Point mutations in a nanobody at an aromatic site on a DUF192 domain-containing protein

The target is a DUF192 domain-containing protein from an unclassified member of Candidatus Hadarchaeia, and the chain studied may be one domain of it. The binder is a nanobody of 123 residues. Residues are numbered sequentially along each chain as shown, not by an antibody scheme.

Target sequence: MRLVNLTTGKLLASEVELADTFWRRFRGLMLRGKFQQGKALLFKFPKPGRRSVHMWFVRFSIDLVYLDSSFRVVELRAQLKPWRFYRPRATVSYLIELPAGTISRVRVEVGHEISLEGKR

Starting nanobody: QVQLQESGGGLVQAGGSLRLSCTTSGLTYSPDAVSWFRQAPGEEREFVGAIFIRLGITDYADSVKGRFTISRDNAKNTFYLQMNSLKTEDTAVYYCAAIILDVSEGDGLALYWGQGTQVTVSS

This is the structural model for those sequences.
């Protein structure tokens, strides 16, 4: 699975892991040794809401891309550090967690449309 | 309303020990994670250690590993930070924080902070 920015044509991630259950969403990136460029963790929430992120037991900084139900970017947070907590202002249906620096490198902006594409 | 209350701070000589307590009240749900942070004057709040309640997993900042231990009272929602071999560099206001995940509301995640307790380590 891949995450592509349809607005810009740029690739966000080539290897996407789904967090579509309660436990997968809570665990997230906890206790992992690394989070390499090209990887992503895609959160699917059971219903829209303001979805806070915790960085407890996460050993590296990450970027956050929040999406509405139409996979449109509604909020961004770059460089969220370990042991931090982030509460978004937007109501969202999905969240993409990416290696720190991805938002800047591929120029993700609010209003961009994202696509989840099948495996290659 | 959720409240966290730290206690056990005070003045201690270098090489000494102190135990901080963090008591939770007003919770409908148990915390999923409890952590300790500290802040020295003019510095950012820094991570000290944490416990993930369901698995009993703990982790600590490198600066305190081997000296500080987090534990809990299984019969109470009270969490401890045992601080041994204290150094003057450990002088700070210590805060506990709790993360509550309410599954019934589709991952309603909340972070609560205590008001802090002063620890002063004298040489």
């Amino acid at each position: 699975m891949r995450l592509v920015n349809l607005t810009t044509g740029k690739l966000l991630a080539s290897e996407v892991e789904l967090a579509d259950t309660f436990w997968r969403r809570f665990r997230g990136l906890m206790l992992r040794g690394k989070f390499q460029q090209g990887k992503a963790l895609l959160f699917k929430f059971p219903k829209p809401g303001r979805r806070s992120v915790h960085m407890w037991f996460v050993r590296f900084s990450i970027d956050l891309v929040y999406l509405d139900s139409s996979f449109r970017v509604v909020e961004l947070r770059a460089q969220l550090k370990p042991w931090r907590f982030y509460r978004p202002r937007a109501t969202v249906s999905y969240l993409i967690e990416l290696p720190a620096g991805t938002i800047s490198r591929v120029r993700v902006e609010v209003g961009h449309e994202i696509s989840l594409e099948g495996k290659r | 309303q959720v409240q966290l209350q730290e206690s056990g701070g005070g003045l201690v000589q270098a090489g000494g020990s102190l135990r901080l307590s963090c008591t939770t009240s007003g919770l409908t749900y148990s915390p999923d994670a409890v952590s300790w942070f500290r802040q020295a004057p003019g510095e950012e709040r820094e991570f000290v250690g944490a416990i993930f309640i369901r698995l009993g997993i703990t982790d600590y900042a490198d600066s305190v590993k081997g000296r500080f231990t987090i534990s809990r009272d299984n019969a109470k929602n009270t969490f401890y930070l045992q601080m041994n071999s204290l150094k003057t560099e450990d002088t700070a206001v210590y805060y506990c924080a709790a993360i509550i995940l309410d599954v019934s509301e589709g991952d309603g995640l909340a972070l609560y902070w205590g008001q802090g307790t002063q620890v002063t380590v004298s040489s």

The structures and the effects on binding described here are all computed; none has been tested by experiment. The modeled site on the target is rich in aromatic residues: F22, W23 and F26 on helices, and H54, W56, F57, W83 and F85 on loops. M30 and L31 add greasy surface, while R50, R51 and R84 bring positive charge. The nanobody meets this surface with all three CDRs and part of its framework. From CDR1, D32 touches F26 and S35 hydrogen-bonds to W56. From CDR2, A50, F52, R54, I57 and D59 reach W23, F26, M30, L31, F57, R59 and W83. From CDR3, I99, L101, V103, L109 and L111 lie against F22, F26, H54, W56 and F85. Framework residues F37 and F47 contact W83, and E44 forms a salt bridge with R84. This starting nanobody is the first reference, and each mutant is compared with the reference of the moment.

The first mutant carries A50→M in CDR2. It is predicted to bind worse than the reference, which stays unchanged. In the reference, the small A50 sits against the target's F57 and W83. The model gives no dependable placement for M50, so its contacts cannot be compared. Methionine is much larger than alanine, and the space between these two aromatic residues may not accommodate it.

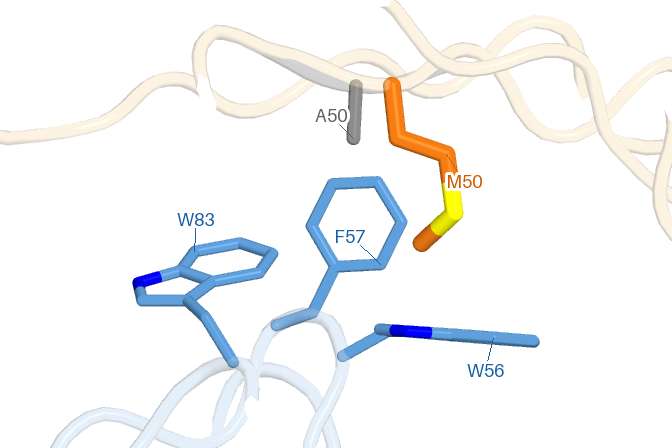
A50→M in the nanobody, with the old side chain in gray, the new one in orange and target residues W56, F57 and W83 in blue. Dashes in these pictures mark polar contacts in a single prediction; only those that persist from model to model count as bonds in the text.

The next mutation is L109→D, in CDR3. The mutant is predicted to bind about as well as the reference, which is kept. L109 contacts H54 and F85 of the target. D109 keeps F85 and gains a hydrogen bond from its backbone to S52, while the backbone of D107 gains one to R87. Against this, D32 loses F26 and L101 loses F22. The gains and losses may roughly cancel.

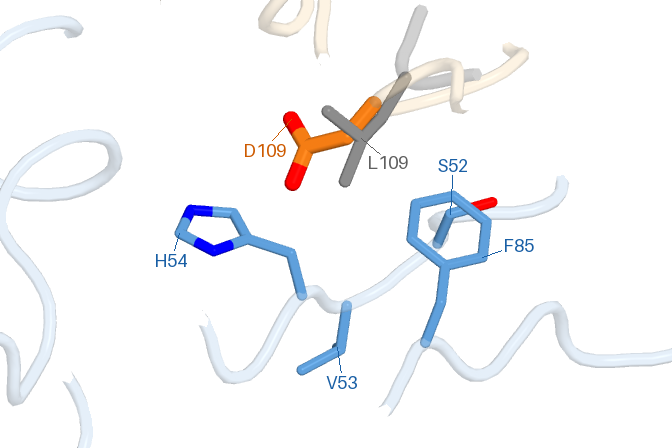
L109→D in the nanobody, shown with target residues S52, V53, H54 and F85.

L111→W, also in CDR3, is predicted to impair binding, and the reference stands. L111 rests on the target's W56 and F85. Tryptophan is aromatic too, but it is far bulkier than leucine, and the model does not place it reliably. Its size may be the difficulty, although no new contacts are available to confirm this.

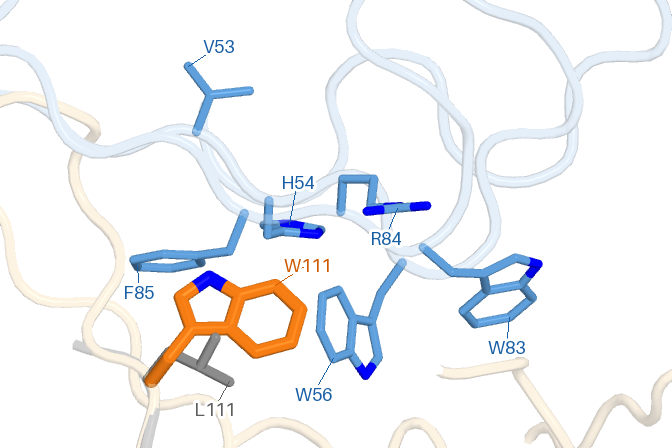
L111→W in the nanobody, laid onto the earlier design's pose, with target residues V53, H54, W56, W83, R84 and F85.

Position 109 is mutated again, this time L109→K. This mutant is predicted to bind more weakly than the reference, so L109 remains. No trustworthy position emerges for K109. Loss of greasy character alone is a poor explanation, because aspartate at the same position is predicted to be tolerated. A likelier one is charge: lysine is positive, and this part of the target already contains several arginines.

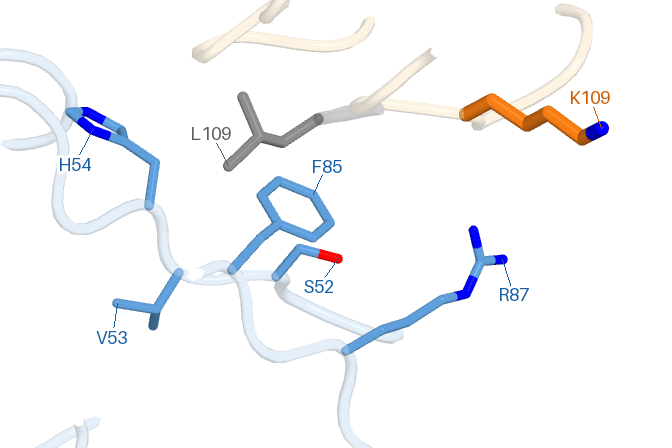
L109→K in the nanobody, laid onto the earlier design's pose, with target residues S52, V53, H54, F85 and R87.

In CDR2, F52→Y is predicted to bind far better than the reference, and Y52 is carried forward. F52 contacts W23, F26, M30 and F57 of the target. Y52 keeps the last three but not W23, and the salt bridge between the nanobody's D59 and the target's R59 disappears. Tyrosine retains the aromatic ring and adds a polar hydroxyl, which may suit the edge of this site. Even so, the listed contacts do not account for so large a gain.

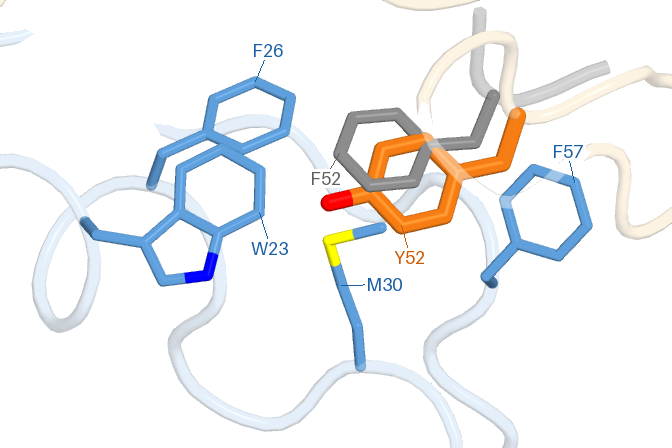
F52→Y in the nanobody, shown with target residues W23, F26, M30 and F57.

On the Y52 reference, R54→S in CDR2 is predicted to leave binding essentially unchanged, and R54 is retained. R54 lies against the target's W23, whereas the much shorter S54 makes no lasting contact with the target. A salt bridge between D107 of the nanobody and R25 of the target is also lost. The model therefore seems to ask little of the arginine at this position.

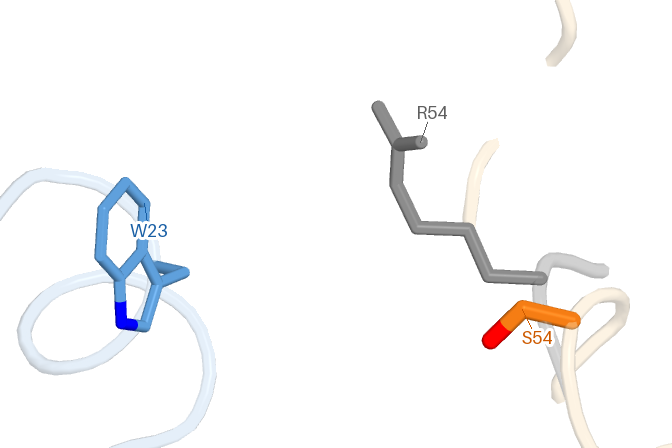
R54→S in the nanobody, shown with target residue W23.

S35→V, in CDR1, is predicted to bind much worse than the reference, and the serine stays. S35 both hydrogen-bonds to W56 of the target and touches it. Valine is similar in size but has no polar group in its side chain, so it cannot replace a side-chain hydrogen bond. That loss is a plausible cause, though V35 has no reliable modeled placement.

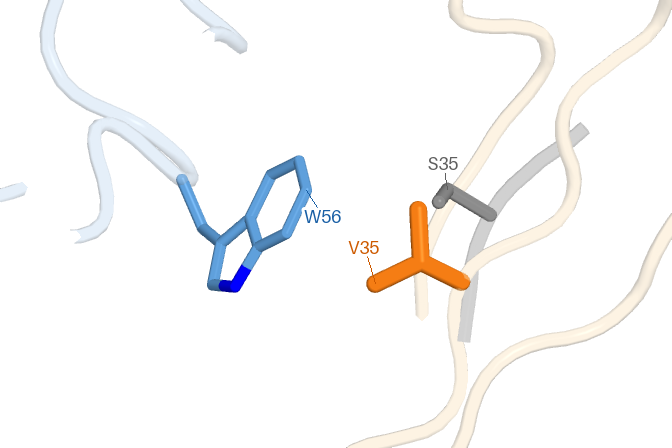
S35→V in the nanobody, shown with target residue W56.

In CDR3, I99→M is predicted to bind worse than the reference, which is unchanged. I99 sits on H54 and W56 of the target. M99 keeps both and adds F26, so the contacts, taken alone, would not suggest a loss. They leave this result unexplained.

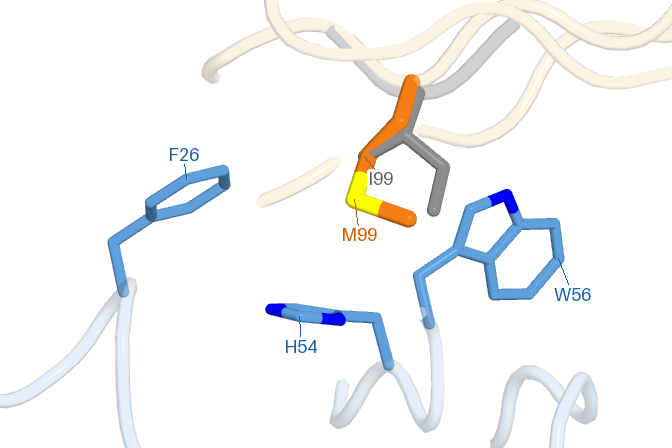
I99→M in the nanobody, shown with target residues F26, H54 and W56.

A33→F, in CDR1, is predicted to improve binding greatly, and F33 joins Y52 in the reference. A33 makes only slight contact with the target's W56. F33 reaches F26, M30, H54, W56 and F57, a broad set of mostly aromatic partners. Some older contacts go: E44 loses its salt bridge with R84, I57 no longer meets L31, and L111 no longer meets W56. The large aromatic side chain probably more than repays these losses by covering greasy surface that alanine leaves open.

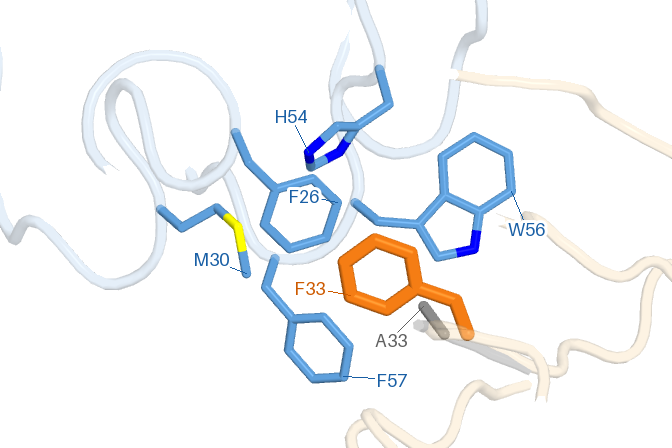
A33→F in the nanobody, shown with target residues F26, M30, H54, W56 and F57.

Position 99 is mutated again, now I99→D. The mutant is predicted to bind far more weakly than the reference, and I99 remains. With F33 present, I99 contacts the target's W56 and F85. The model finds no settled position for D99. A charged, water-loving side chain is a poor match for two aromatic residues, which probably contributes to the loss.

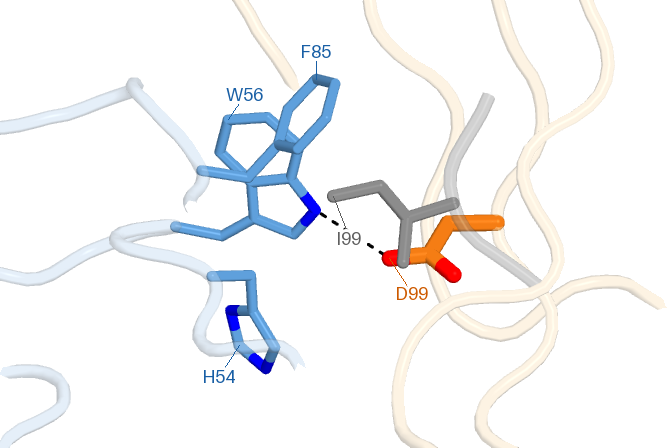
I99→D in the nanobody, shown with target residues H54, W56 and F85.

Y52→A removes the aromatic ring at position 52. It is predicted to bind about as well as the reference, which keeps Y52. The tyrosine contacts F26, M30 and F57 of the target; A52 retains only F57. Elsewhere, F37 gains W83 and I57 gains L31. F33 also covers F26, M30 and F57, so it may make the ring at position 52 less necessary than it would otherwise be.

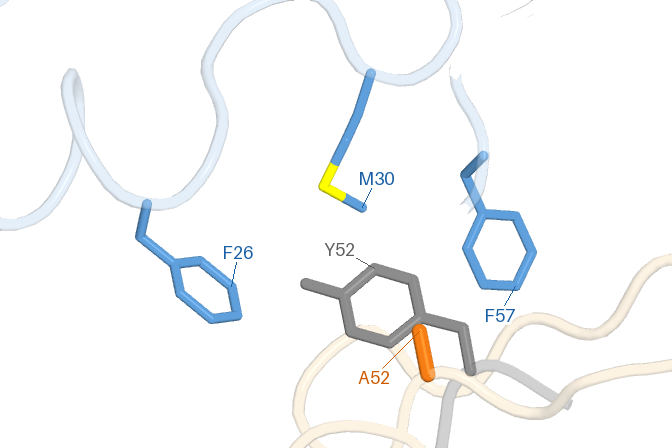
Y52→A in the nanobody, shown with target residues F26, M30 and F57.

V103→R, in CDR3, is predicted to make no clear difference, and V103 is kept. In the current reference, V103 has no steady contact with the target. The longer R103 reaches F22, and L109 gains H54. These additions bring no predicted benefit, perhaps because a single contact made by a flexible, charged side chain is worth little here.

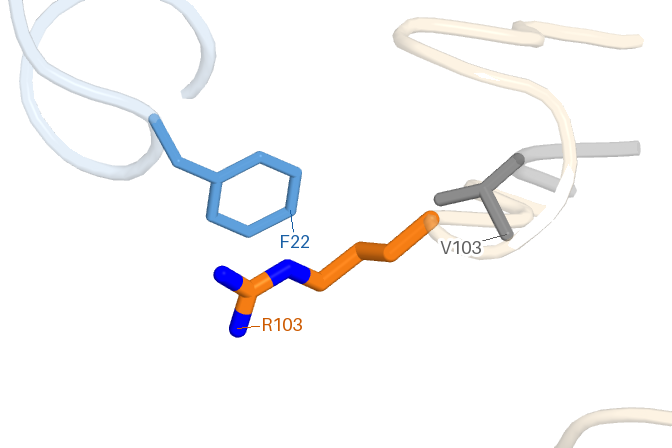
V103→R in the nanobody, shown with target residue F22.

L109→I is a subtle change of shape between two greasy side chains of equal size. It is predicted to bind on a par with the reference, and L109 stays. L109 contacts F26 and F85 of the target; I109 keeps both and adds S52 and H54. I99 also gains H54 and L111 regains W56, while Y52 loses F26. The extra contacts do not translate into a predicted gain, and the similar chemistry of the two residues fits that result.

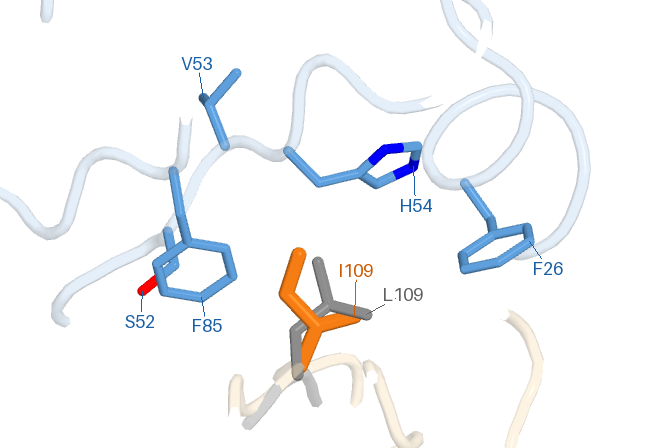
L109→I in the nanobody, shown with target residues F26, S52, V53, H54 and F85.

L101→Y, in CDR3, is likewise predicted to bind about as well as the reference, and L101 is retained. L101 lies against F22, W23 and F26 of the target. Y101 keeps F26 and gains both contact and a hydrogen bond with H54, but gives up F22 and W23. Around it, E44 regains its salt bridge with R84, and I99 and L109 pick up H54. F33 and L109 lose F26, and I99 loses F85. One set of interactions appears to be exchanged for another of similar worth.

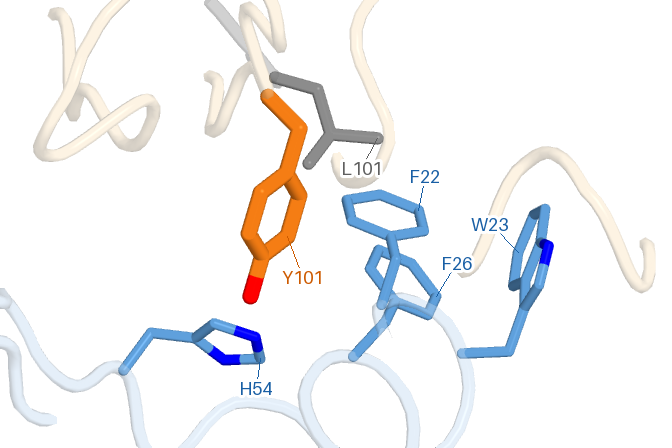
L101→Y in the nanobody, shown with target residues F22, W23, F26 and H54.

L111→V, a modest trim in CDR3, is predicted to bind worse than the reference, so L111 stays. Both side chains contact F85 of the target, but in the mutant L109 no longer meets F26. Valine is smaller than leucine and probably fills this spot less completely.

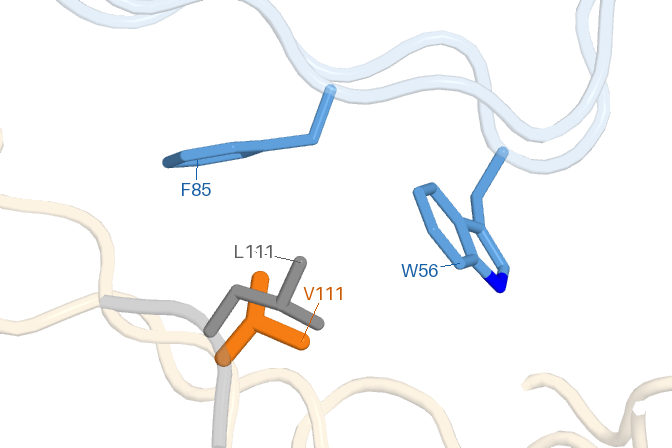
L111→V in the nanobody, shown with target residues W56 and F85.

D59→S, in CDR2, is predicted to bind about equally well, and the reference keeps D59. Aspartate and serine both touch F57 and W83 of the target. In addition, F37 gains W83, E44 gains its salt bridge with R84, and L111 gains W56. D59 has no salt bridge in this reference, so removing its charge may cost little.

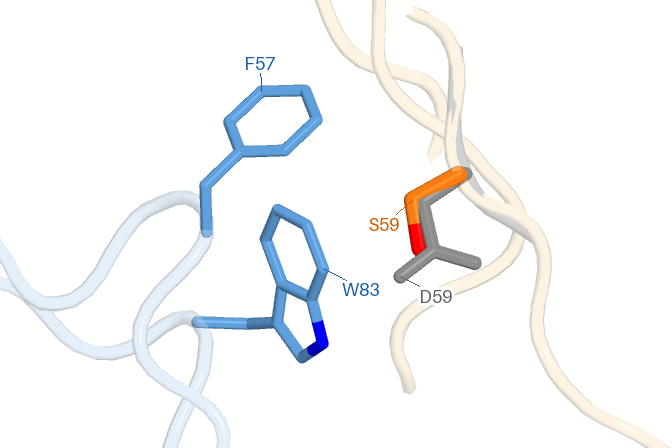
D59→S in the nanobody, shown with target residues F57 and W83.

The best design overall is the starting nanobody with F52→Y and A33→F, and it is predicted to bind far better than the start.

Final nanobody: QVQLQESGGGLVQAGGSLRLSCTTSGLTYSPDFVSWFRQAPGEEREFVGAIYIRLGITDYADSVKGRFTISRDNAKNTFYLQMNSLKTEDTAVYYCAAIILDVSEGDGLALYWGQGTQVTVSS

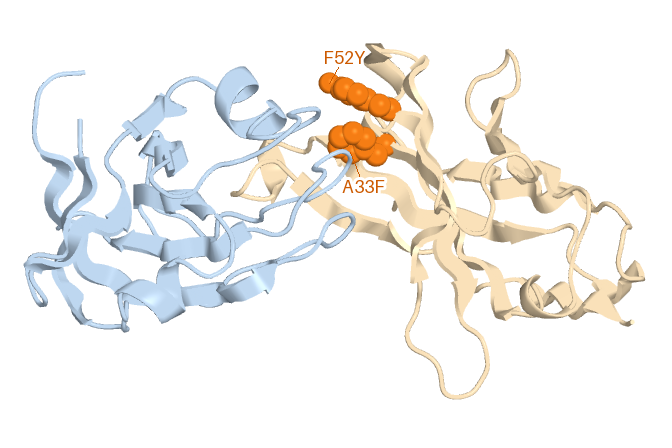
The whole final complex, with the target in pale blue, the nanobody in pale orange and the two mutated side chains, F33 and Y52, as orange spheres.

In its modeled complex, F33 lies at the center of the aromatic patch. S35 keeps its hydrogen bond to W56, and I99, L101, L109 and L111 line the CDR3 side. The backbone of G106 hydrogen-bonds to R51, and D107 hydrogen-bonds to S52.

For this target, the predictions favor a binder that covers the aromatic surface with well-sized greasy side chains and keeps a few polar contacts. Position 33 favors a large aromatic residue over alanine. Position 35 favors serine, whose hydrogen bond to W56 valine cannot supply. Position 50 favors a small residue over methionine. At position 99, isoleucine is preferred to methionine and strongly preferred to aspartate. At position 111, leucine is preferred to both the larger tryptophan and the smaller valine.

Other positions are more forgiving. Position 109 accepts leucine, isoleucine or aspartate, but lysine is best avoided. Positions 54, 59, 101 and 103 each tolerate the one replacement tried. Position 52 depends on context: tyrosine is much preferred to phenylalanine while position 33 is alanine, yet once F33 is present, alanine does about as well as tyrosine. Phenylalanine at 52 was not tried again beside F33, so how much Y52 adds to the final design remains uncertain.